# Minibinder substitutions against a Rieske domain-containing protein

The target was a Rieske domain-containing protein from Gammaproteobacteria.

Target sequence: MPLDRSEEAVDSECAGQWQRLCSIDELVPDAGVTAWCRGEQIALFLLPAGSELSIYALANGDPFSGANVIGRGIVGDIAAQPVVASPLYKQHFRLADGRCIESPEIALRTWPVRLRDGWVEIDMHS

Starting minibinder: GGVQIGELSKEEVIEIMKEAGFKNLKIENEKPGRLELYDEEENIIYEILGNDDLEHPRYDIVALRPNDAEIAFTFSSKEEFKEVLKELKEKLQ

Predicted complex (target, then binder):
């Protein structure tokens, strides 16, 4: 019946429903890569930070143009916050929370992501 | 008329893709410089994106499959588009 506690804390309930998206090797440092998961287009960003890696997942849809282009955006920073600039109208979205710098009332949806055994996984319940 | 992707019309993009063996394409979304197609049989989304710089046209084609990272190519001409479509078909195997 129940699995051993040491292993099952990983899979059954503890993190909602983690889904495998891609190998970490398919991501490009300091750039966006798009994936498709449960009907959502997701822009993934891999940012090295010293000895650690940060991975962010944002909606690929640009709310200003209605086009799925955020993963083609240019990564940078504003006020020491990582951002992506949409390739069309150049609005900047913070990677950590999706907030648009130019129009703070607008935000891209974000999702929790993690690296596990070389795979990028996403929690689509959040 | 119609939606343009740089110098390419929507109709030209779709025709070239069909000639390259991409069948069952449905238009899911179209906006200036953007064309989203869906192959329901293979369950693949294609995004075709173009800039509006007619002197230096740049286009992307992006293929998305469920629970997978994109496969993407850039091109600047109809002839290059035909070449990247062959590569894309091979990678979608």
């Amino acid at each position: 019946m129940p699995l051993d506690r040491s292993e099952e804390a990983v899979d059954s309930e503890c993190a909602g429903q983690w889904q495998r998206l891609c190998s970490i090797d398919e991501l490009v440092p300091d750039a966006g890569v798009t994936a498709w998961c449960r009907g959502e287009q997701i822009a993934l960003f891999l940012l090295p930070a010293g000895s650690e890696l940060s991975i962010y997942a944002l909606a690929n849809g640009d709310p200003f143009s209605g086009a799925n282009v955020i993963g083609r955006g240019i990564v940078g920073d504003i006020a020491a916050q990582p951002v992506v600039a949409s390739p069309l109208y150049k609005q900047h979205f913070r990677l950590a929370d999706g907030r648009c710098i130019e129009s703070p009332e607008i935000a891209l949806r974000t999702w929790p992501v993690r690296l596990r055994d070389g795979w990028v996984e996403i929690d689509m319940h959040s | 008329g119609g939606v343009q992707i740089g110098e390419l019309s929507k109709e030209e993009v779709i025709e070239i893709m069909k000639e390259a063996g991409f069948k069952n394409l449905k238009i899911e979304n179209e906006k200036p410089g953007r064309l989203e197609l869906y192959d329901e049989e293979e369950n693949i989304i294609y995004e075709i994106l173009g800039n509006d710089d007619l002197e230096h046209p740049r286009y992307d084609i992006v293929a998305l499959r469920p629970n997978d990272a994109e496969i993407a190519f850039t091109f600047s001409s109809k002839e290059e588009f035909k070449e990247v479509l062959k590569e894309l078909k091979e990678k979608l195997q």

All structures and binding outcomes below were predicted by computation rather than measured.

## Trial 1: V62->D

With V62->D, the predicted complex was far looser than with the starting design, which remained the parent sequence. On the binder's fourth strand, V62 had only grazed the target's R72. Aspartate might seem a natural partner for arginine, but the variant could not be reliably placed on the target. Possibly the strand needed valine, which suits a β-sheet much better.

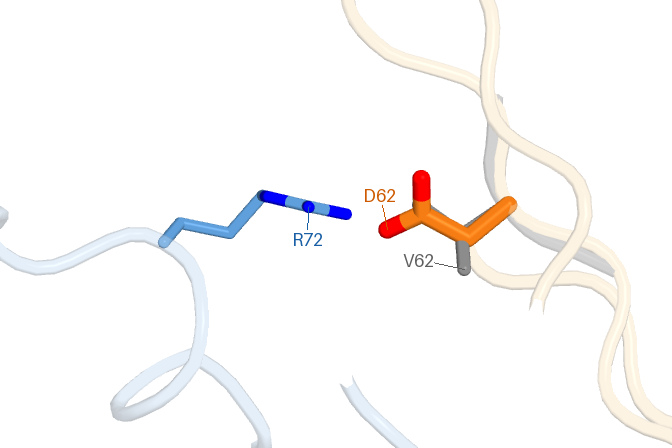
V62->D laid onto the parent's pose near target R72, with the old side chain gray, the new one orange and target residues blue. These views use one predicted model apiece and draw its polar contacts as dashes; the discussion ignores those that don't recur across predictions.

## Trial 2: E36->L

The computed binding call for E36->L was a large loss, and the substitution was dropped. E36, on the binder's second strand, had hydrogen-bonded to the target's Q41 and N68. Leucine's side chain cannot make such bonds, which may be why no convincing bound arrangement emerged.

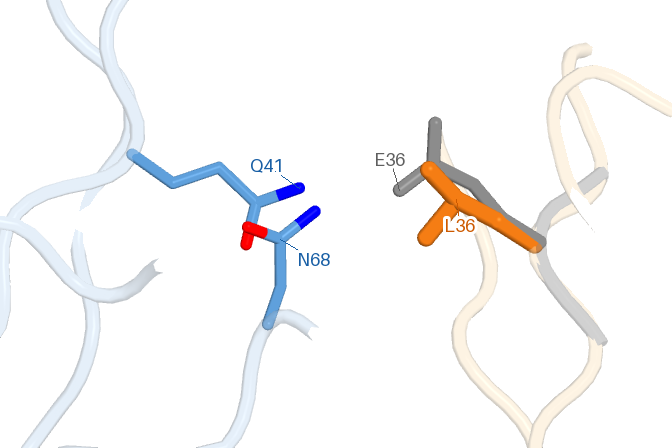
E36->L overlaid on the parent's pose, with target Q41 and N68.

## Trial 3: N67->V + E70->Q

N67->V + E70->Q rendered the binder far less potent in the prediction, and neither was kept. Both sat in a binder loop. N67 had hydrogen-bonded to target Q19 and paired backbones with target W36, while E70 had packed against target V33 and T34, hydrogen-bonded to T34 and formed a salt bridge with target R72. Losing polar contacts could have hurt, but the variant had no dependable binding geometry, and neither substitution was tested alone.

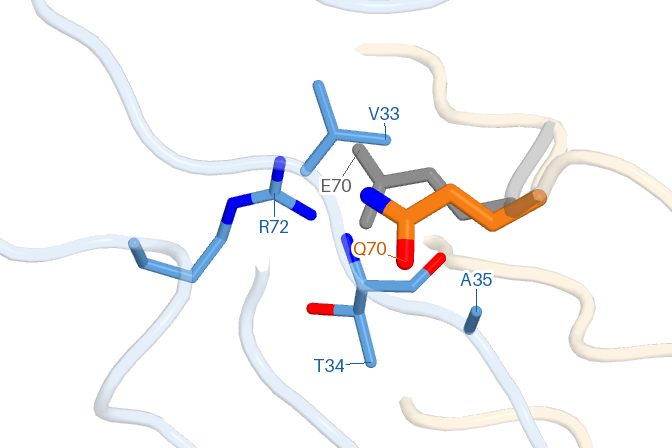
E70->Q superimposed on the parent's pose, with target V33, T34, A35 and R72.

## Trial 4: R65->H

The complex bearing R65->H was predicted to be much looser, so the parent sequence stood. In a binder loop, R65 had only brushed the target's W36, yet the histidine variant's placement was uncertain. That light contact did not explain so large a loss.

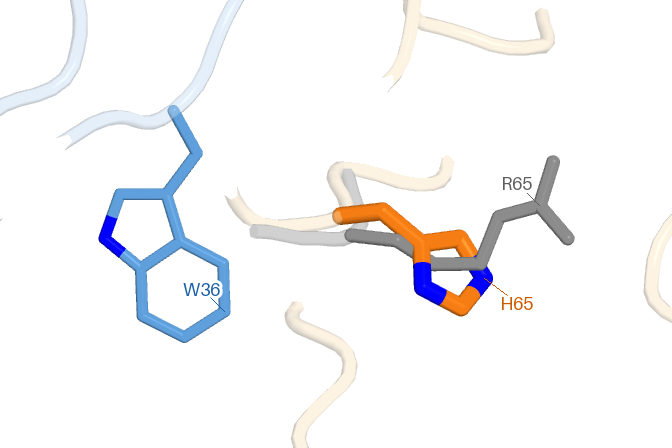
R65->H laid onto the parent's pose beside target W36.

## Trial 5: E47->N

For E47->N, the predicted call was a gain, and the variant became the parent sequence. On the binder's third strand, E47 had hydrogen-bonded to target Q41 and N68. Asparagine kept only the bond to Q41, while binder D60 gained a salt bridge with target R72. A shorter, neutral side chain may have eased charge crowding near binder E36 and let the sheet settle more favorably.

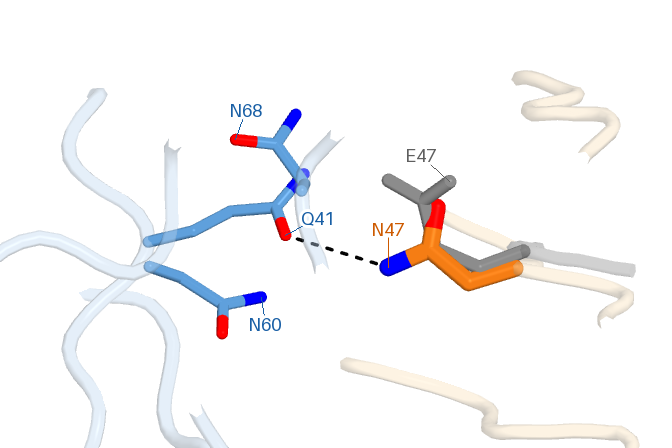
E47->N with target Q41, N60 and N68.

## Trial 6: K31->V + D68->Y

K31->V + D68->Y made the binder more potent in the model, and both were carried forward. On the binder's first strand, K31 had rested against target G66, whereas valine only skimmed target S65 and A67. In the binder loop, D68 had paired backbones with target L21 but lay near the similarly charged target E26. Tyrosine lightly touched target L21, T34, A35 and W36, and binder N67 lost its hydrogen bond to target Q19.

Relief of charge repulsion could have outweighed the lost contacts, though the two substitutions' contributions could not be separated.

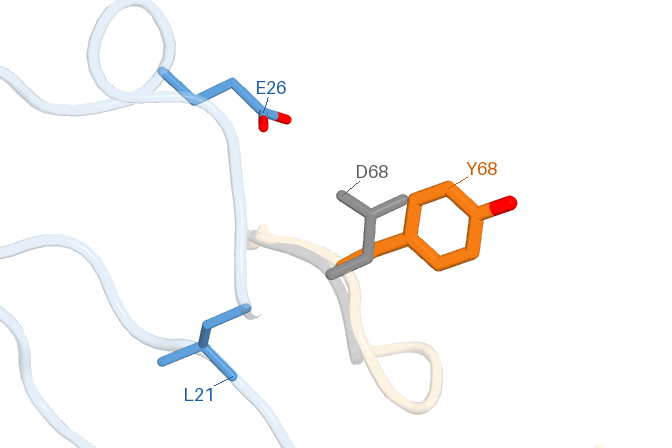
D68->Y with target L21 and E26.

## Trial 7: L64->F

L64->F gave a far looser predicted complex and was discarded. From the binder's fourth strand, L64 had nestled against target T34, W36 and Q41. With phenylalanine, no reliable binding mode appeared, suggesting that the rigid ring was too bulky for that space.

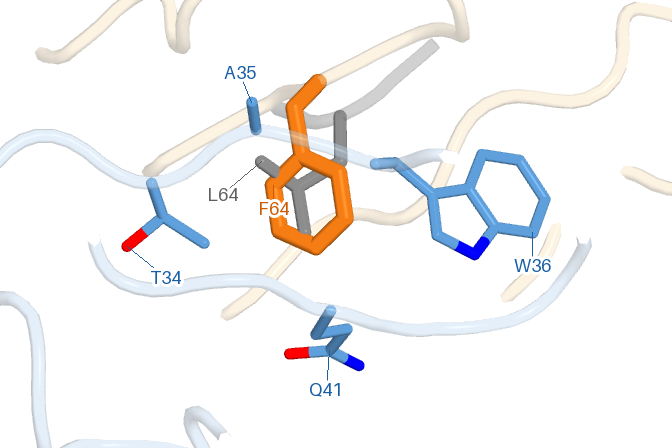
L64->F with target T34, A35, W36 and Q41.

## Trial 8: V13->I

The computed call for V13->I was no real change, and the parent sequence was retained. This position in the binder's first helix made no lasting target contact with either side chain, so the extra carbon presumably had nothing to engage.

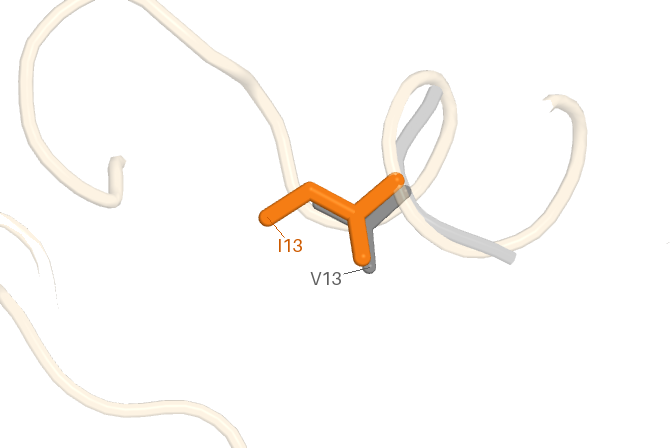
V13->I, with no target residue near enough to draw.

## Trial 9: N29->E

N29->E left predicted potency about where it was and was not adopted. N29, on the binder's first strand, had hydrogen-bonded to the backbone of target G66. Glutamate merely grazed target G66, A67 and N68, while binder D60 gained packing against target R72. The lost bond was perhaps minor, or offset by that packing.

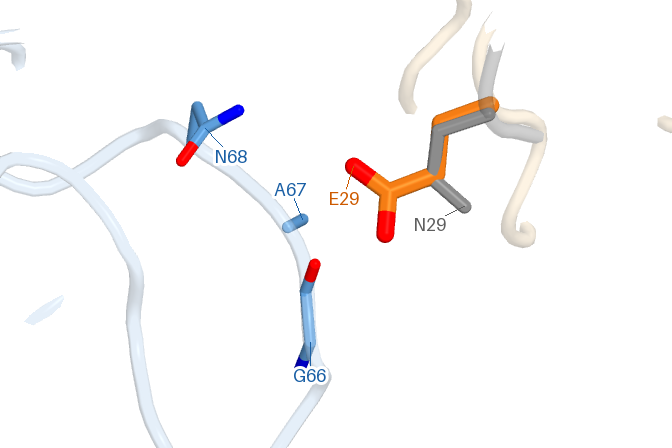
N29->E with target G66, A67 and N68.

## Trial 10: D60->H + E70->Q

With D60->H + E70->Q, the modelled complex was far looser, and the pair was rejected. On the binder's fourth strand, H60 hydrogen-bonded to and packed against target R72, replacing the salt bridge from D60. Binder Q70 preserved the loop's contacts with target V33 and T34 but also gave up a salt bridge to R72, and binder V62 stopped packing against that arginine. Leaving its positive charge without an acidic partner was a plausible cause, though neither substitution could be blamed individually.

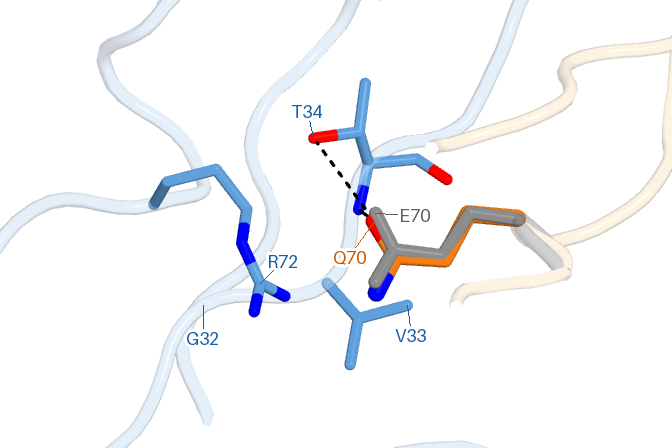
E70->Q with target G32, V33, T34 and R72.

## Trial 11: R34->F

The predicted call for R34->F was a large gain, making this the new parent sequence. On the binder's second strand, R34 had lain against target A67 and V69. Phenylalanine kept those contacts and added target N68. Binder V31 now also packed against target A67, and binder L49 against target P87. An aromatic ring probably suited this largely nonpolar patch better than a flexible, charged chain, helping its neighbors sit closer too.

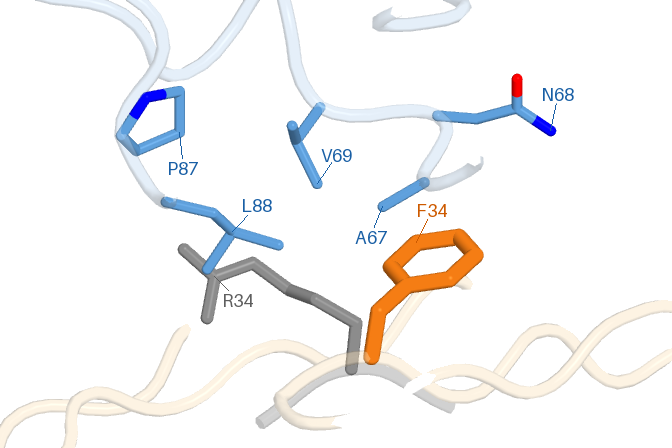
R34->F with target A67, N68, V69, P87 and L88.

## Trial 12: N47->E + L64->M

N47->E + L64->M rendered the binder neither more nor less potent in the prediction, so the parent sequence stayed. Binder position 47 still hydrogen-bonded to target Q41, and M64 kept leucine's packing against target W36 and Q41 but not T34. Binder L49 gained contact with target L88, while binder D60 traded its salt bridge with target R72 for packing.

Flexible methionine may have fitted where phenylalanine had not. Reversing the earlier change at position 47 carried no clear cost here, possibly because the second substitution or the newer background compensated.

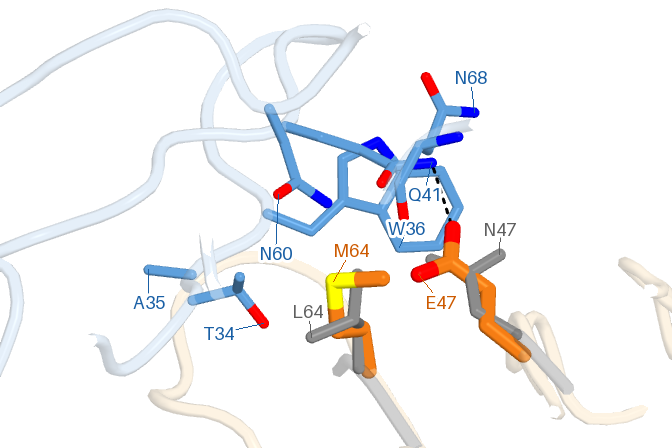
N47->E + L64->M with target T34, A35, W36, Q41, N60 and N68.

## Trial 13: N29->V

The complex bearing N29->V was predicted to be about as tight as before, and asparagine stayed. Valine gave up the binder's hydrogen bond to the target G66 backbone and only brushed target G66 and N68. Together with the glutamate result, this suggested that the bond contributed little.

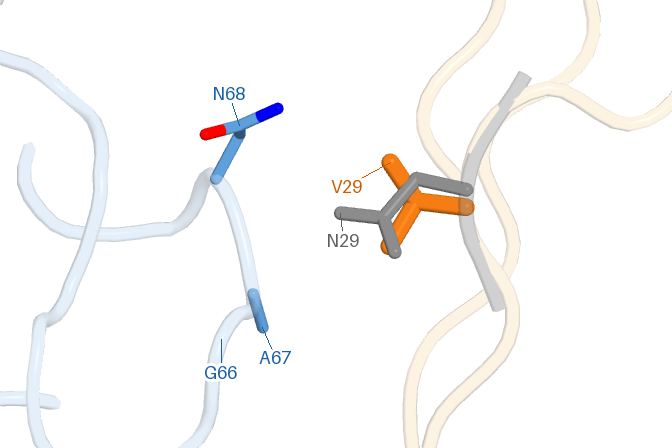
N29->V with target G66, A67 and N68.

## Trial 14: L54->P

For L54->P, the computed call was essentially no change, and leucine was retained. Neither residue made steady contact with the target, and this binder loop apparently tolerated proline's restricted backbone.

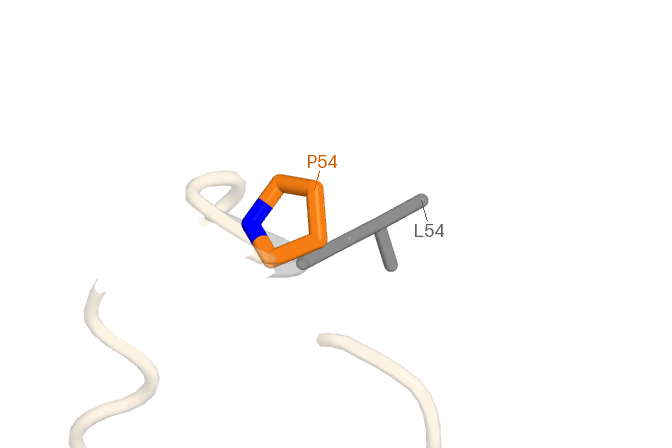
L54->P, with no target residue close enough to show.

## Trial 15: A69->T + E70->M

A69->T + E70->M left the binder's expected potency about the same, and neither was carried forward. In the binder loop, T69 kept alanine's packing against target C22 and E26, adding contact with target V33 and a hydrogen bond to E26. Binder M70 retained packing against target V33 and T34 and the backbone pairing with T34, but lost glutamate's side-chain hydrogen bonds and its salt bridge to target R72.

Threonine's gains may have balanced those losses. Alternatively, binder D60 may have been a sufficient acidic partner for the arginine.

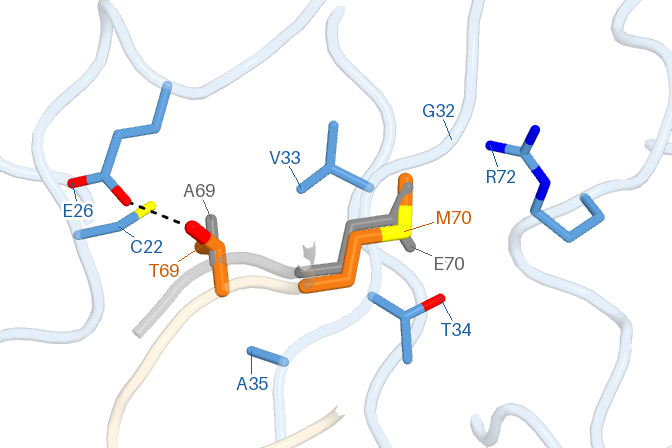
A69->T + E70->M with target residues including C22, E26, V33, T34 and R72.

## Trial 16: Y68->E + K82->R

With Y68->E + K82->R, the predicted complex was little different, and the parent sequence stood. Binder E68 grazed target L21, T34, A35 and W36 just as tyrosine had, while position 82, in the binder's second helix, had no persistent target contact either way. The ring therefore seemed dispensable, and tolerance of an acid here weakened charge relief as the explanation for trial 6.

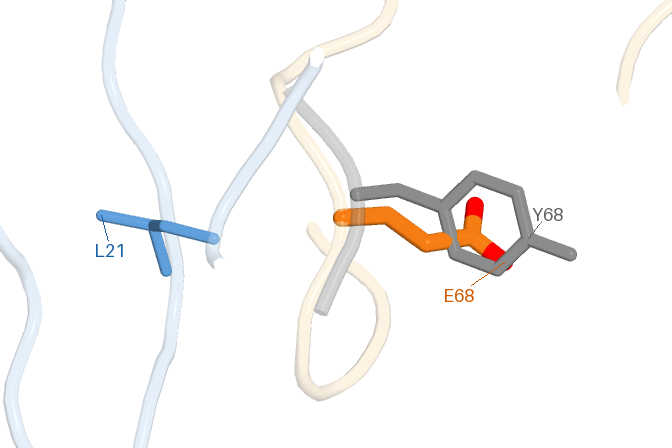
Y68->E beside target L21.

## The design with K31->V + R34->F + E47->N + D68->Y

The best design overall carried these four substitutions. It was predicted to bind far better than the starting sequence, with a confidently modelled interface.

Final sequence: GGVQIGELSKEEVIEIMKEAGFKNLKIENEVPGFLELYDEEENIIYNILGNDDLEHPRYDIVALRPNYAEIAFTFSSKEEFKEVLKELKEKLQ

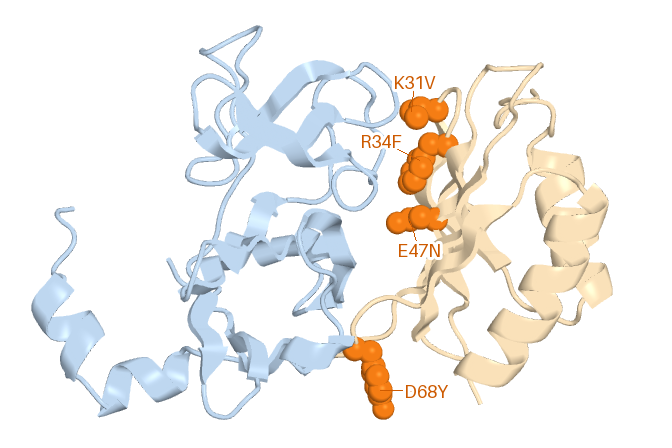
The whole final complex, with the target pale blue, the binder pale orange and side chains differing from the start as orange spheres.

## What this target wants from a binder

The predictions favored a binder sheet that combined nonpolar packing with well-placed polar groups. The clearest gain came from an aromatic side chain at binder position 34, against target A67, N68 and V69, with binder V31 and L49 also packing on the target. Near target Q41 and N68, the favored binder residues were a hydrogen-bonding glutamate at 36 and a neutral asparagine at 47, though the latter preference appeared to depend on context.

Target R72 seemed to want at least one acidic partner, and the best design supplied both D60 and E70. Binder N43, I45, L64 and P66 covered target W36, with a nonaromatic hydrophobic side chain preferred at 64. Binder N67 and E70 paired backbones with target W36 and T34, respectively.

On the binder, the predictions argued against leucine at 36, aspartate at 62, phenylalanine at 64 and histidine at 65, and against combining E70->Q with either N67->V or D60->H. Binder positions 13, 29, 54 and 82 tolerated the substitutions tried but offered no predicted gain.